# Mutations in an antibody Fv modelled against an Elizabethkingia winged helix-turn-helix transcriptional regulator

Target sequence: MRTTSIIANKAINKESIYDRIIKGLTKIKKGSFRDIAEASGLSEQQVWKRLSELERMGMIEYTDEIRICKISGRSVGVWRLL

Starting Fv: VH: QVQLTESGPGLVAPSQSLSITCTVSGFSLTSNDVHWVRQPPGKGLEWLVVITGNGETAYNSALKSRLSISKDNSKSQVFLKMNSLQTDDTAMYYCARGHSMNYWGQGTTLTVSS VL: DIELTQSPATLSVTPGDSVSLSCRASQSVSNFLHWYQQKSHESPRLLIKYASTLESGIPSRFSGSGSGTDFTLSINSVETEDFGMYFCQQALWMPLTFGGGTKLEIK

This is the structural model for those sequences.
Amino acid sequence: MRTTSIIANKAINKESIYDRIIKGLTKIKKGSFRDIAEASGLSEQQVWKRLSELERMGMIEYTDEIRICKISGRSVGVWRLL
Amino acid sequence: QVQLTESGPGLVAPSQSLSITCTVSGFSLTSNDVHWVRQPPGKGLEWLVVITGNGETAYNSALKSRLSISKDNSKSQVFLKMNSLQTDDTAMYYCARGHSMNYWGQGTTLTVSS
Amino acid sequence: DIELTQSPATLSVTPGDSVSLSCRASQSVSNFLHWYQQKSHESPRLLIKYASTLESGIPSRFSGSGSGTDFTLSINSVETEDFGMYFCQQALWMPLTFGGGTKLEIK
Repeated sequence: MRTTSIIANKAINKESIYDRIIKGLTKIKKGSFRDIAEASGLSEQQVWKRLSELERMGMIEYTDEIRICKISGRSVGVWRLL
Repeated sequence: QVQLTESGPGLVAPSQSLSITCTVSGFSLTSNDVHWVRQPPGKGLEWLVVITGNGETAYNSALKSRLSISKDNSKSQVFLKMNSLQTDDTAMYYCARGHSMNYWGQGTTLTVSS
Repeated sequence: DIELTQSPATLSVTPGDSVSLSCRASQSVSNFLHWYQQKSHESPRLLIKYASTLESGIPSRFSGSGSGTDFTLSINSVETEDFGMYFCQQALWMPLTFGGGTKLEIK
């Protein structure tokens, strides 16, 4: 029971980061990498680099909307599903 | 059809406050960023402030103490307020939609003169 | 604040010439760089967004390239309606900033 749950959790976490991102975006309709991480149950690090890959695959695109990082003043793009 | 229209007082005395309104149509303020940009006569463009679709704001560093932005999503209006006007605040004031600023209003002229 | 330096300040050309306008940023802005055209007594008009994406309705003779700190707007075979001011604008770091502009004028 416990060993099976650990293996299932590892498989879910490693099975497809892309799948979890797509499901997260489906729920929220659009979001920054932070919004997507929250909706997908992933860390921001797990999401950040994957978004450009999904964009090149034709799965997501930037909107013409941003979020603003209050600490750094960086514009953070908002993504949506294609 | 996307449209932005600025309206303001035209002529204001020094030390007074500016209030100008950007009225938008053809898009929702909850899903789009709106910027204010000014252009002094014969000069370049100066970015002032943004309000994002979800209500976040950022301001021009040099003007931050004098500027505020707000919006009324249901009335499709964005409001710019600037305090302590001086003659060098004389400019054309534009509102623009989007992070890429793909739609601009025609602008409203502010003259600050005693 | 990010400084954008546009060069040349003025570019005199004959219709049919191909030209390149430069924009250099004081630090990296990734691909968050937009190009605008402004004709006399008009509002600015977006030409290129995110360094290289042509805005809908803009003629294909306009193109953009670059990333980081060095950006170029190219106009292949300048037409008479292209004369006016061209501004670059960085959109990565708040506060957003514009370049000083390049005037494209008839020779």

The site on the regulator comprised strand residues Y62, I66, R67, I68, G73, R74 and S75, and loop residues K30, T63, D64, E65, K70 and S72. Initially, CDR-H1 met K30 and I66, CDR-H2 lay against R67 and I68, CDR-H3 and CDR-L2 converged on D64, and CDR-L3 ran along G73 to S75.

All structures and binding effects described here were computed, and none was measured experimentally. Binder residues carry VH or VL and are numbered sequentially along each chain; unprefixed residues belong to the target.

## Step 1: VH G98→W + VL Y50→G + VL L92→P

VH G98 grazed D64, and VL Y50 hydrogen-bonded to it. VL L92 packed on R74 and bonded to S75 through its backbone. With these mutations present, the binder's hold was predicted to loosen relative to the starting design. No reliable pose emerged. Proline lacks a backbone NH and may have disrupted the pairing with S75, but the mutations were not separated.

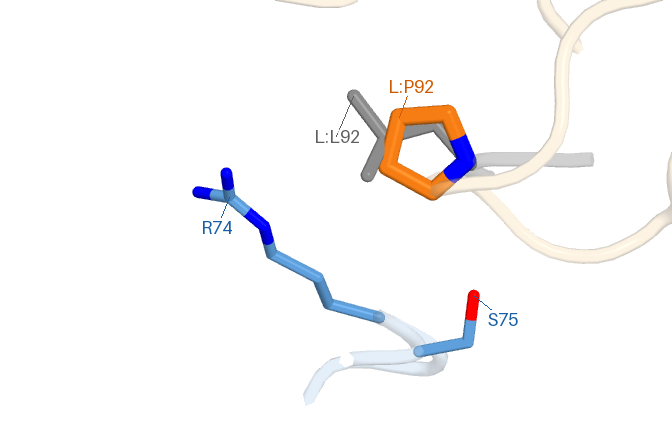
VL L92→P beside R74 and S75, with the old side chain gray, the new one orange and target residues blue. Here and below, any dashes link polar atoms that lie close in one sampled model; the description keeps to bonds found in a majority of the models.

## Step 2: VH D33→N + VH T52→W + VH E56→W

VH D33 bonded to the I66 backbone, and VH T52 packed on I68. VH E56 touched R67 and bonded to the I68 backbone. In silico, affinity fell far below that of the starting design. The complex could not be placed with confidence; two tryptophans may have crowded the strand while both hydrogen bonds were altered.

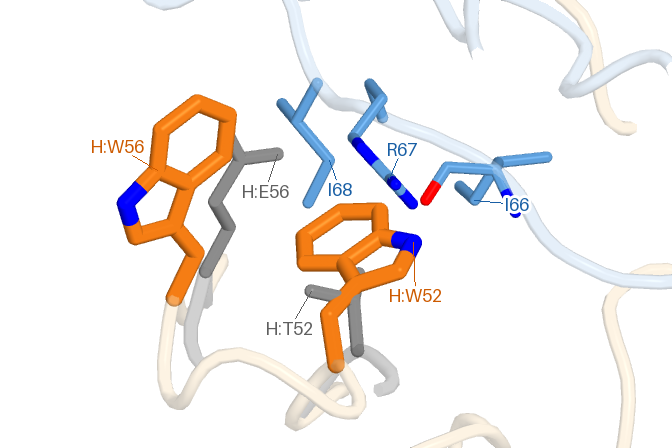
VH T52→W + VH E56→W near I66, R67 and I68, overlaid on the earlier design's pose.

## Step 3: VH N54→H

VH N54 rested against R67. The mutation was predicted to leave binding about unchanged, and it was not kept. Histidine made the same contact, and VH E56 added packing on I68. Either polar side chain apparently sufficed here.

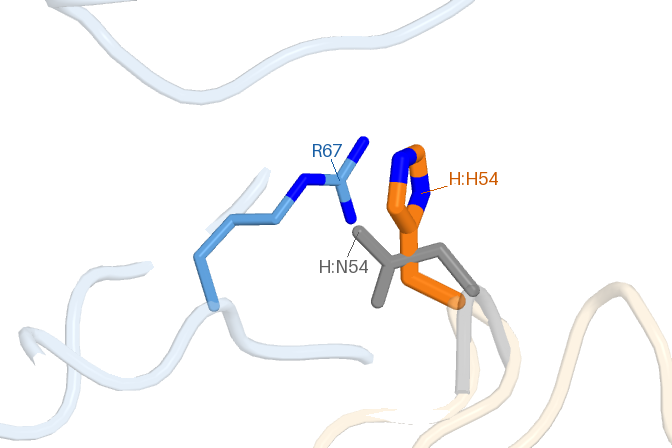
VH N54→H next to R67.

## Step 4: VH N102→T

VH N102 only brushed D64. Under this mutation, modelled binding was essentially unaffected, and the starting design stood. Threonine was equally peripheral. VH H99 lost its packing on D64 and VL Y50 its hydrogen bond there, suggesting that those particular contacts had some slack.

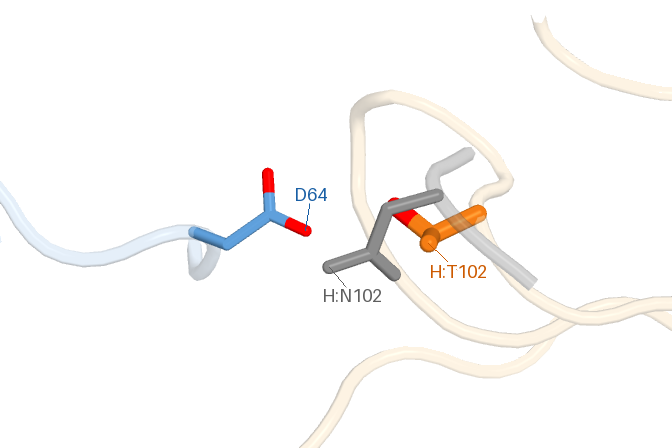
VH N102→T near D64.

## Step 5: VH A58→M

VH A58 sat at the edge of I68. The predicted affinity with methionine trailed that of the starting design by a wide margin. No dependable pose was found, perhaps because the space beside I68 could not take a long side chain.

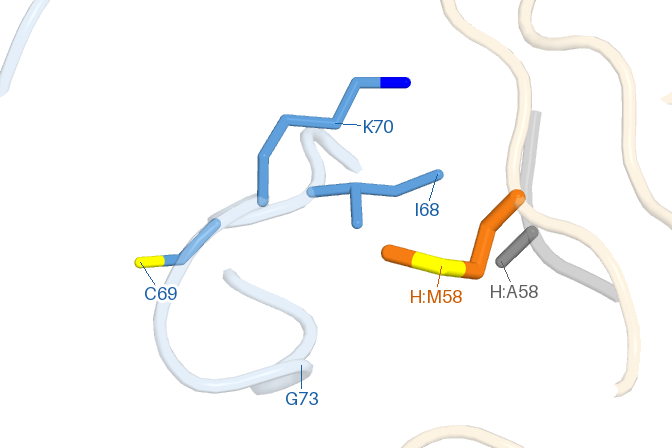
VH A58→M with I68, C69, K70 and G73.

## Step 6: VH H99→P

VH H99 formed a backbone-to-backbone hydrogen bond with D64 and packed on D64 and I66. With proline in place, the binder's hold was expected to loosen sharply, and the pose was uncertain. Proline removes both the imidazole and the backbone NH and restricts the loop, any of which could have undone the pairing.

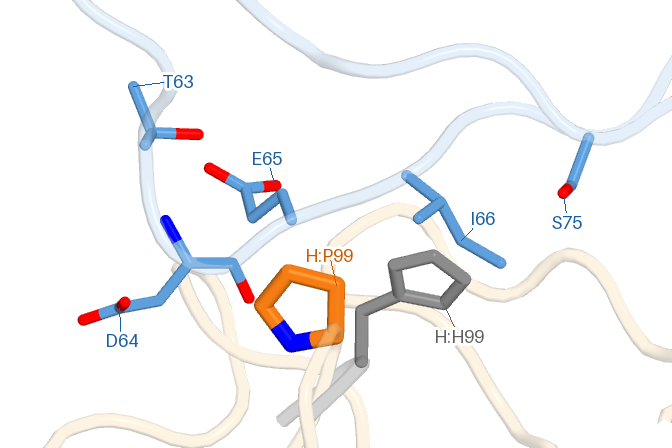
VH H99→P beside T63 to I66 and S75.

## Step 7: VH D33→N

VH D33 bonded to the I66 backbone while lying near the like charge of E65. Computed affinity declined steeply relative to the starting design, with no well-defined pose. Removing the repulsion might have seemed helpful, but the carboxylate was probably a better acceptor for the backbone NH than the amide. This mutation alone could have accounted for step 2.

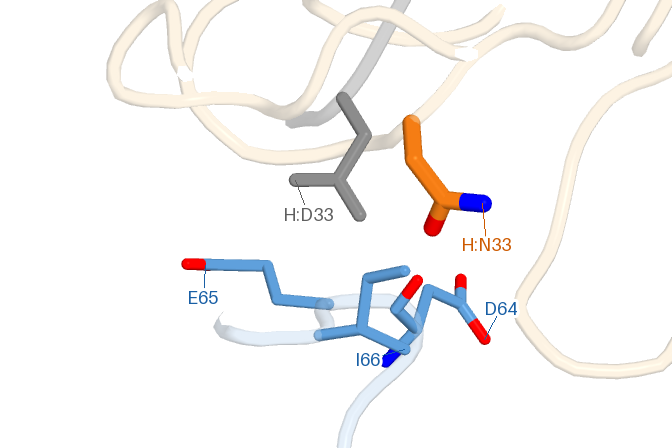
VH D33→N near D64, E65 and I66.

## Step 8: VH D33→H + VH H99→K + VL L92→Y

The original residues bonded to I66, D64 and S75, respectively, and VL L92 also packed on R74. Against the starting design, the variant was predicted to be a much poorer binder. Its placement was unresolved. Losing the VH D33 carboxylate was a plausible cause, although the other mutations may have contributed.

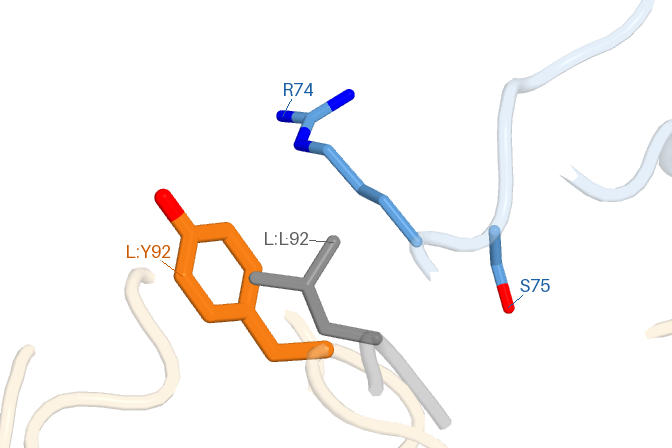
VL L92→Y beside R74 and S75, superimposed on the earlier design's pose.

## Step 9: VH V50→A + VH G53→D + VL W93→L

VH V50 grazed I68, VH G53 grazed E65, and VL W93 packed on R74. Under these mutations, predicted binding was far worse, and no reliable pose remained. Possible reasons included a new negative charge near E65 and the loss of an aromatic face against arginine.

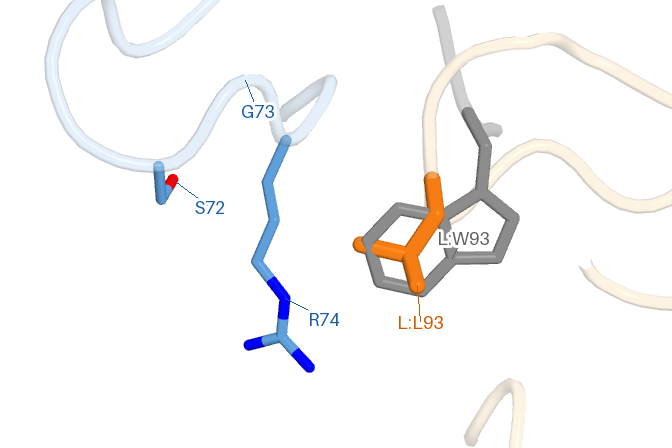
VL W93→L with S72, G73 and R74.

## Step 10: VH D33→Q + VH N54→D + VH H99→T

VH D33 bonded to I66, VH N54 touched R67, and VH H99 engaged D64 and I66. The modelled affinity fell well short of the starting design's, without a trustworthy pose. Aspartate near R67 looked complementary, but any benefit may have been masked by replacing both residues that met I66.

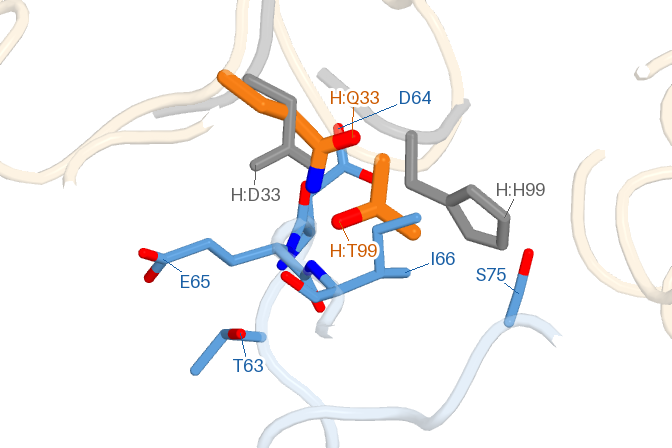
VH H99→T + VH D33→Q near T63 to I66 and S75, overlaid on the earlier design's pose.

## Step 11: VL L96→F

VL L96 made only marginal contact with S75. With phenylalanine present, the binder's hold was predicted to tighten, and this variant became the best design so far. The ring lightly touched I66 and S75, while VH A58 now packed on I68. These modest contacts did not fully explain the gain; the ring may have filled space between the variable domains.

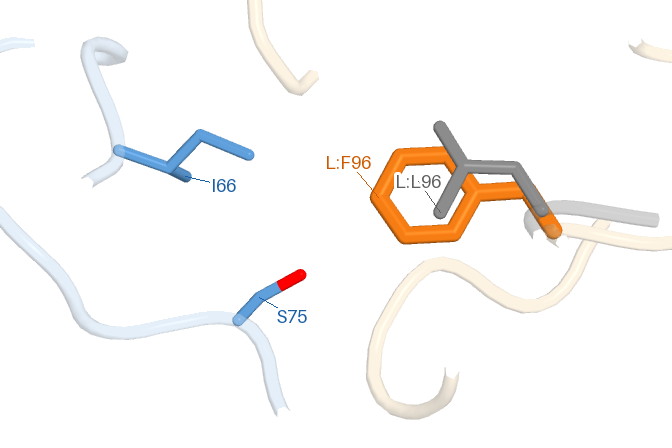
VL L96→F near I66 and S75.

## Step 12: VH S100→L + VL Y50→L + VL F96→P

VH S100 bonded to D64 through both backbone and side chain, VL Y50 also bonded to D64, and VL F96 skimmed I66 and S75. In silico, affinity dropped far below that of the best design so far. No pose was dependable. Removing two hydroxyls probably left D64 short of partners, and proline may have distorted CDR-L3.

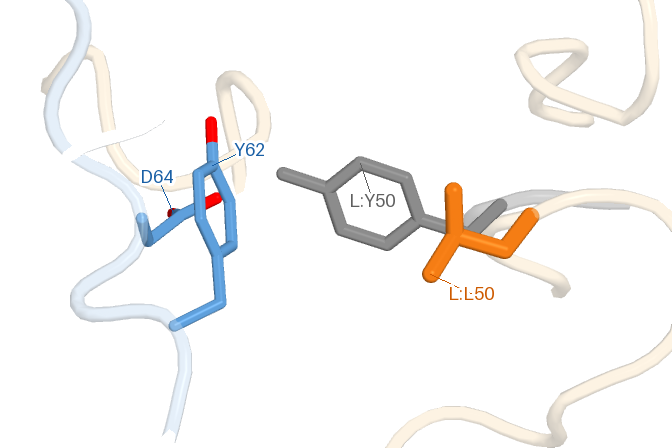
VL Y50→L beside Y62 and D64, superimposed on the earlier design's pose.

## Step 13: VH N102→Y + VL E55→V + VL M94→F

VH N102 brushed D64, and VL E55 had no persistent target contact. VL M94 packed on I68 and G73 and paired with the G73 backbone. Against the best design so far, the variant was predicted to be a better binder, and all three mutations were carried forward.

VL F94 kept the backbone bond and packed on I66, I68, R74 and S75. VH E56 gained packing on I68 and VL F96 on S75, whereas VH Y102 and VL V55 made no steady target contact. A ring spanning the two isoleucines was the most visible explanation, although its contribution was not isolated.

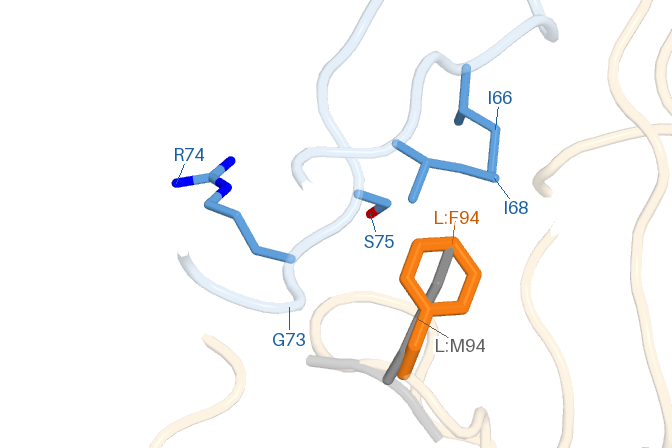
VL M94→F among I66, I68, G73, R74 and S75.

## Step 14: VH T52→V + VH S100→F + VL W93→L

VH T52 now packed on I66 and I68, VH S100 bonded to D64, and VL W93 lay against R74. Under these mutations, computed binding was much worse than for the best design so far.

VH V52 kept its packing, VL L93 touched G73 and R74, and VH F100 packed on T63 and D64 without the serine's hydrogen bonds. VH R97 gained a salt bridge to D64, and VL Y50 reached Y62. However, VH N54 lost R67, and VH E56 lost both its bond and its packing at I68. The new contacts apparently could not replace the lost hydrogen bonds.

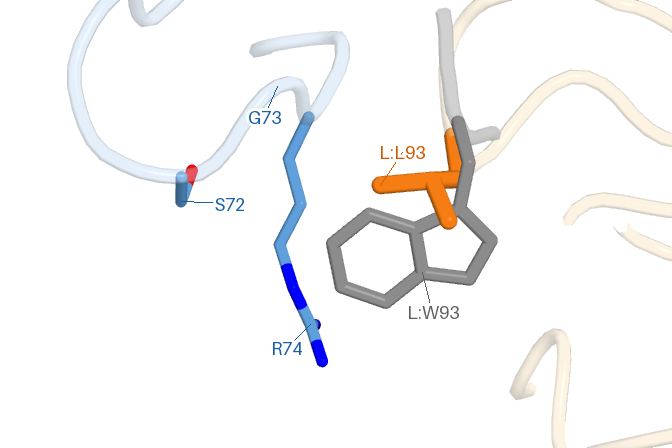
VL W93→L next to S72, G73 and R74.

## Step 15: VH T52→S

VH T52 lay against both I66 and I68. The predicted affinity with serine trailed that of the best design so far. Serine retained only a glancing contact with I66, suggesting that the threonine methyl group supplied useful hydrophobic packing.

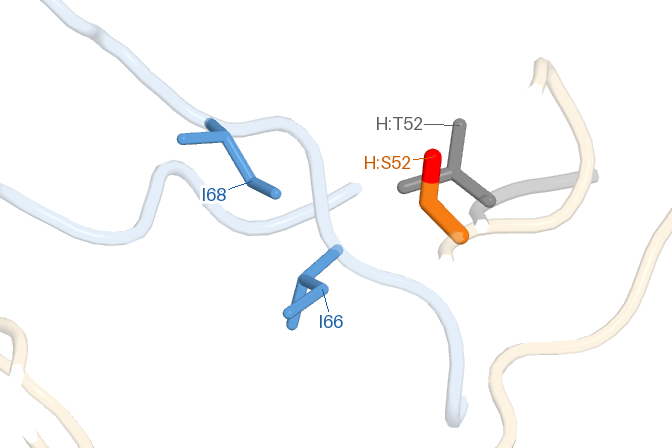
VH T52→S beside I66 and I68.

## Step 16: VH G98→R

VH G98 only grazed D64. With arginine present, the binder's hold was predicted to tighten, making this the best design so far. VH R98 packed on D64, VH H99 gained a hydrogen bond to S75, and VL Y50 packed on Y62. VH D33 moved away from E65 and packed on I66, while VH A58 lost its packing on I68. Positive charge probably suited this acidic loop, although no salt bridge from VH R98 was seen.

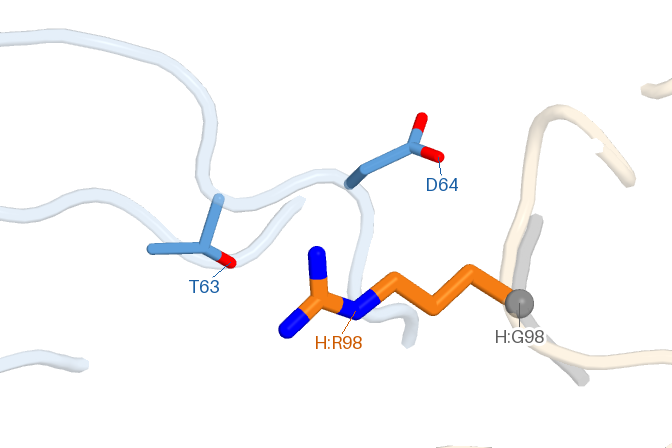
VH G98→R near T63 and D64.

## Step 17: VL F94→Y

VL F94 packed on I66, I68, R74 and S75 and bonded to the G73 backbone. In silico, affinity declined greatly relative to the best design so far, and the mutation was dropped. Tyrosine kept the backbone bond but exchanged packing on I66 for G73, and VH H99 lost its bond to S75. The added hydroxyl was probably hard to accommodate beside the isoleucines.

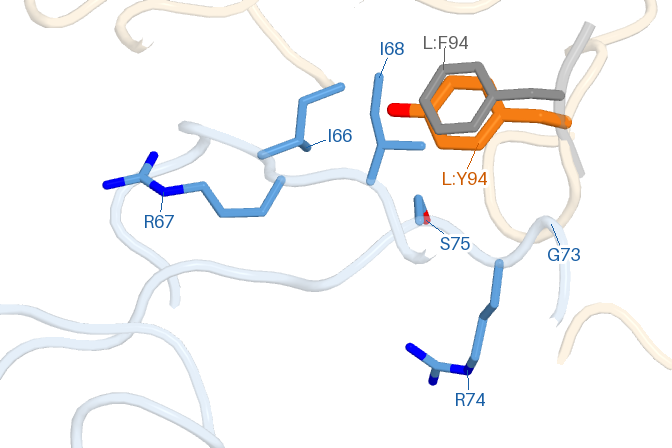
VL F94→Y with I66 to I68 and G73 to S75.

## Final design

The best design came from step 16 and carried VH G98→R + VH N102→Y + VL E55→V + VL L96→F + VL M94→F. It was predicted to bind far better than the starting design, with moderate confidence in the modelled interface.

Final Fv: VH: QVQLTESGPGLVAPSQSLSITCTVSGFSLTSNDVHWVRQPPGKGLEWLVVITGNGETAYNSALKSRLSISKDNSKSQVFLKMNSLQTDDTAMYYCARRHSMYYWGQGTTLTVSS VL: DIELTQSPATLSVTPGDSVSLSCRASQSVSNFLHWYQQKSHESPRLLIKYASTLVSGIPSRFSGSGSGTDFTLSINSVETEDFGMYFCQQALWFPFTFGGGTKLEIK

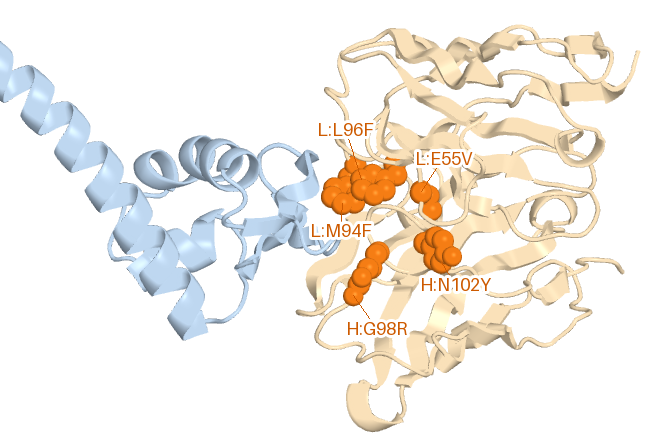
The whole final complex, with the target pale blue, the binder pale orange and the mutated side chains as orange spheres.

## What the predictions favored at this site

The modelled interface rested on hydrogen bonds to exposed target backbone: VH H99 to D64, VH D33 to I66, VH E56 to I68, VL F94 to G73 and VL L92 to S75. Around I66 and I68, the predictions favored nonpolar packing from phenylalanine at VL 94 and VL 96 and from threonine at VH 52. Near D64, they favored arginine at VH 98 alongside the retained VH H99, VH S100 and VL Y50. VH 54 accepted asparagine or histidine.

The clearest changes to avoid were asparagine in place of VH D33, proline at VH 99, methionine at VH 58, serine at VH 52 and tyrosine at VL 94. Replacing VH S100, VL L92 or VL W93 also accompanied weaker predicted binding, but only in combinations, so their individual importance remained uncertain.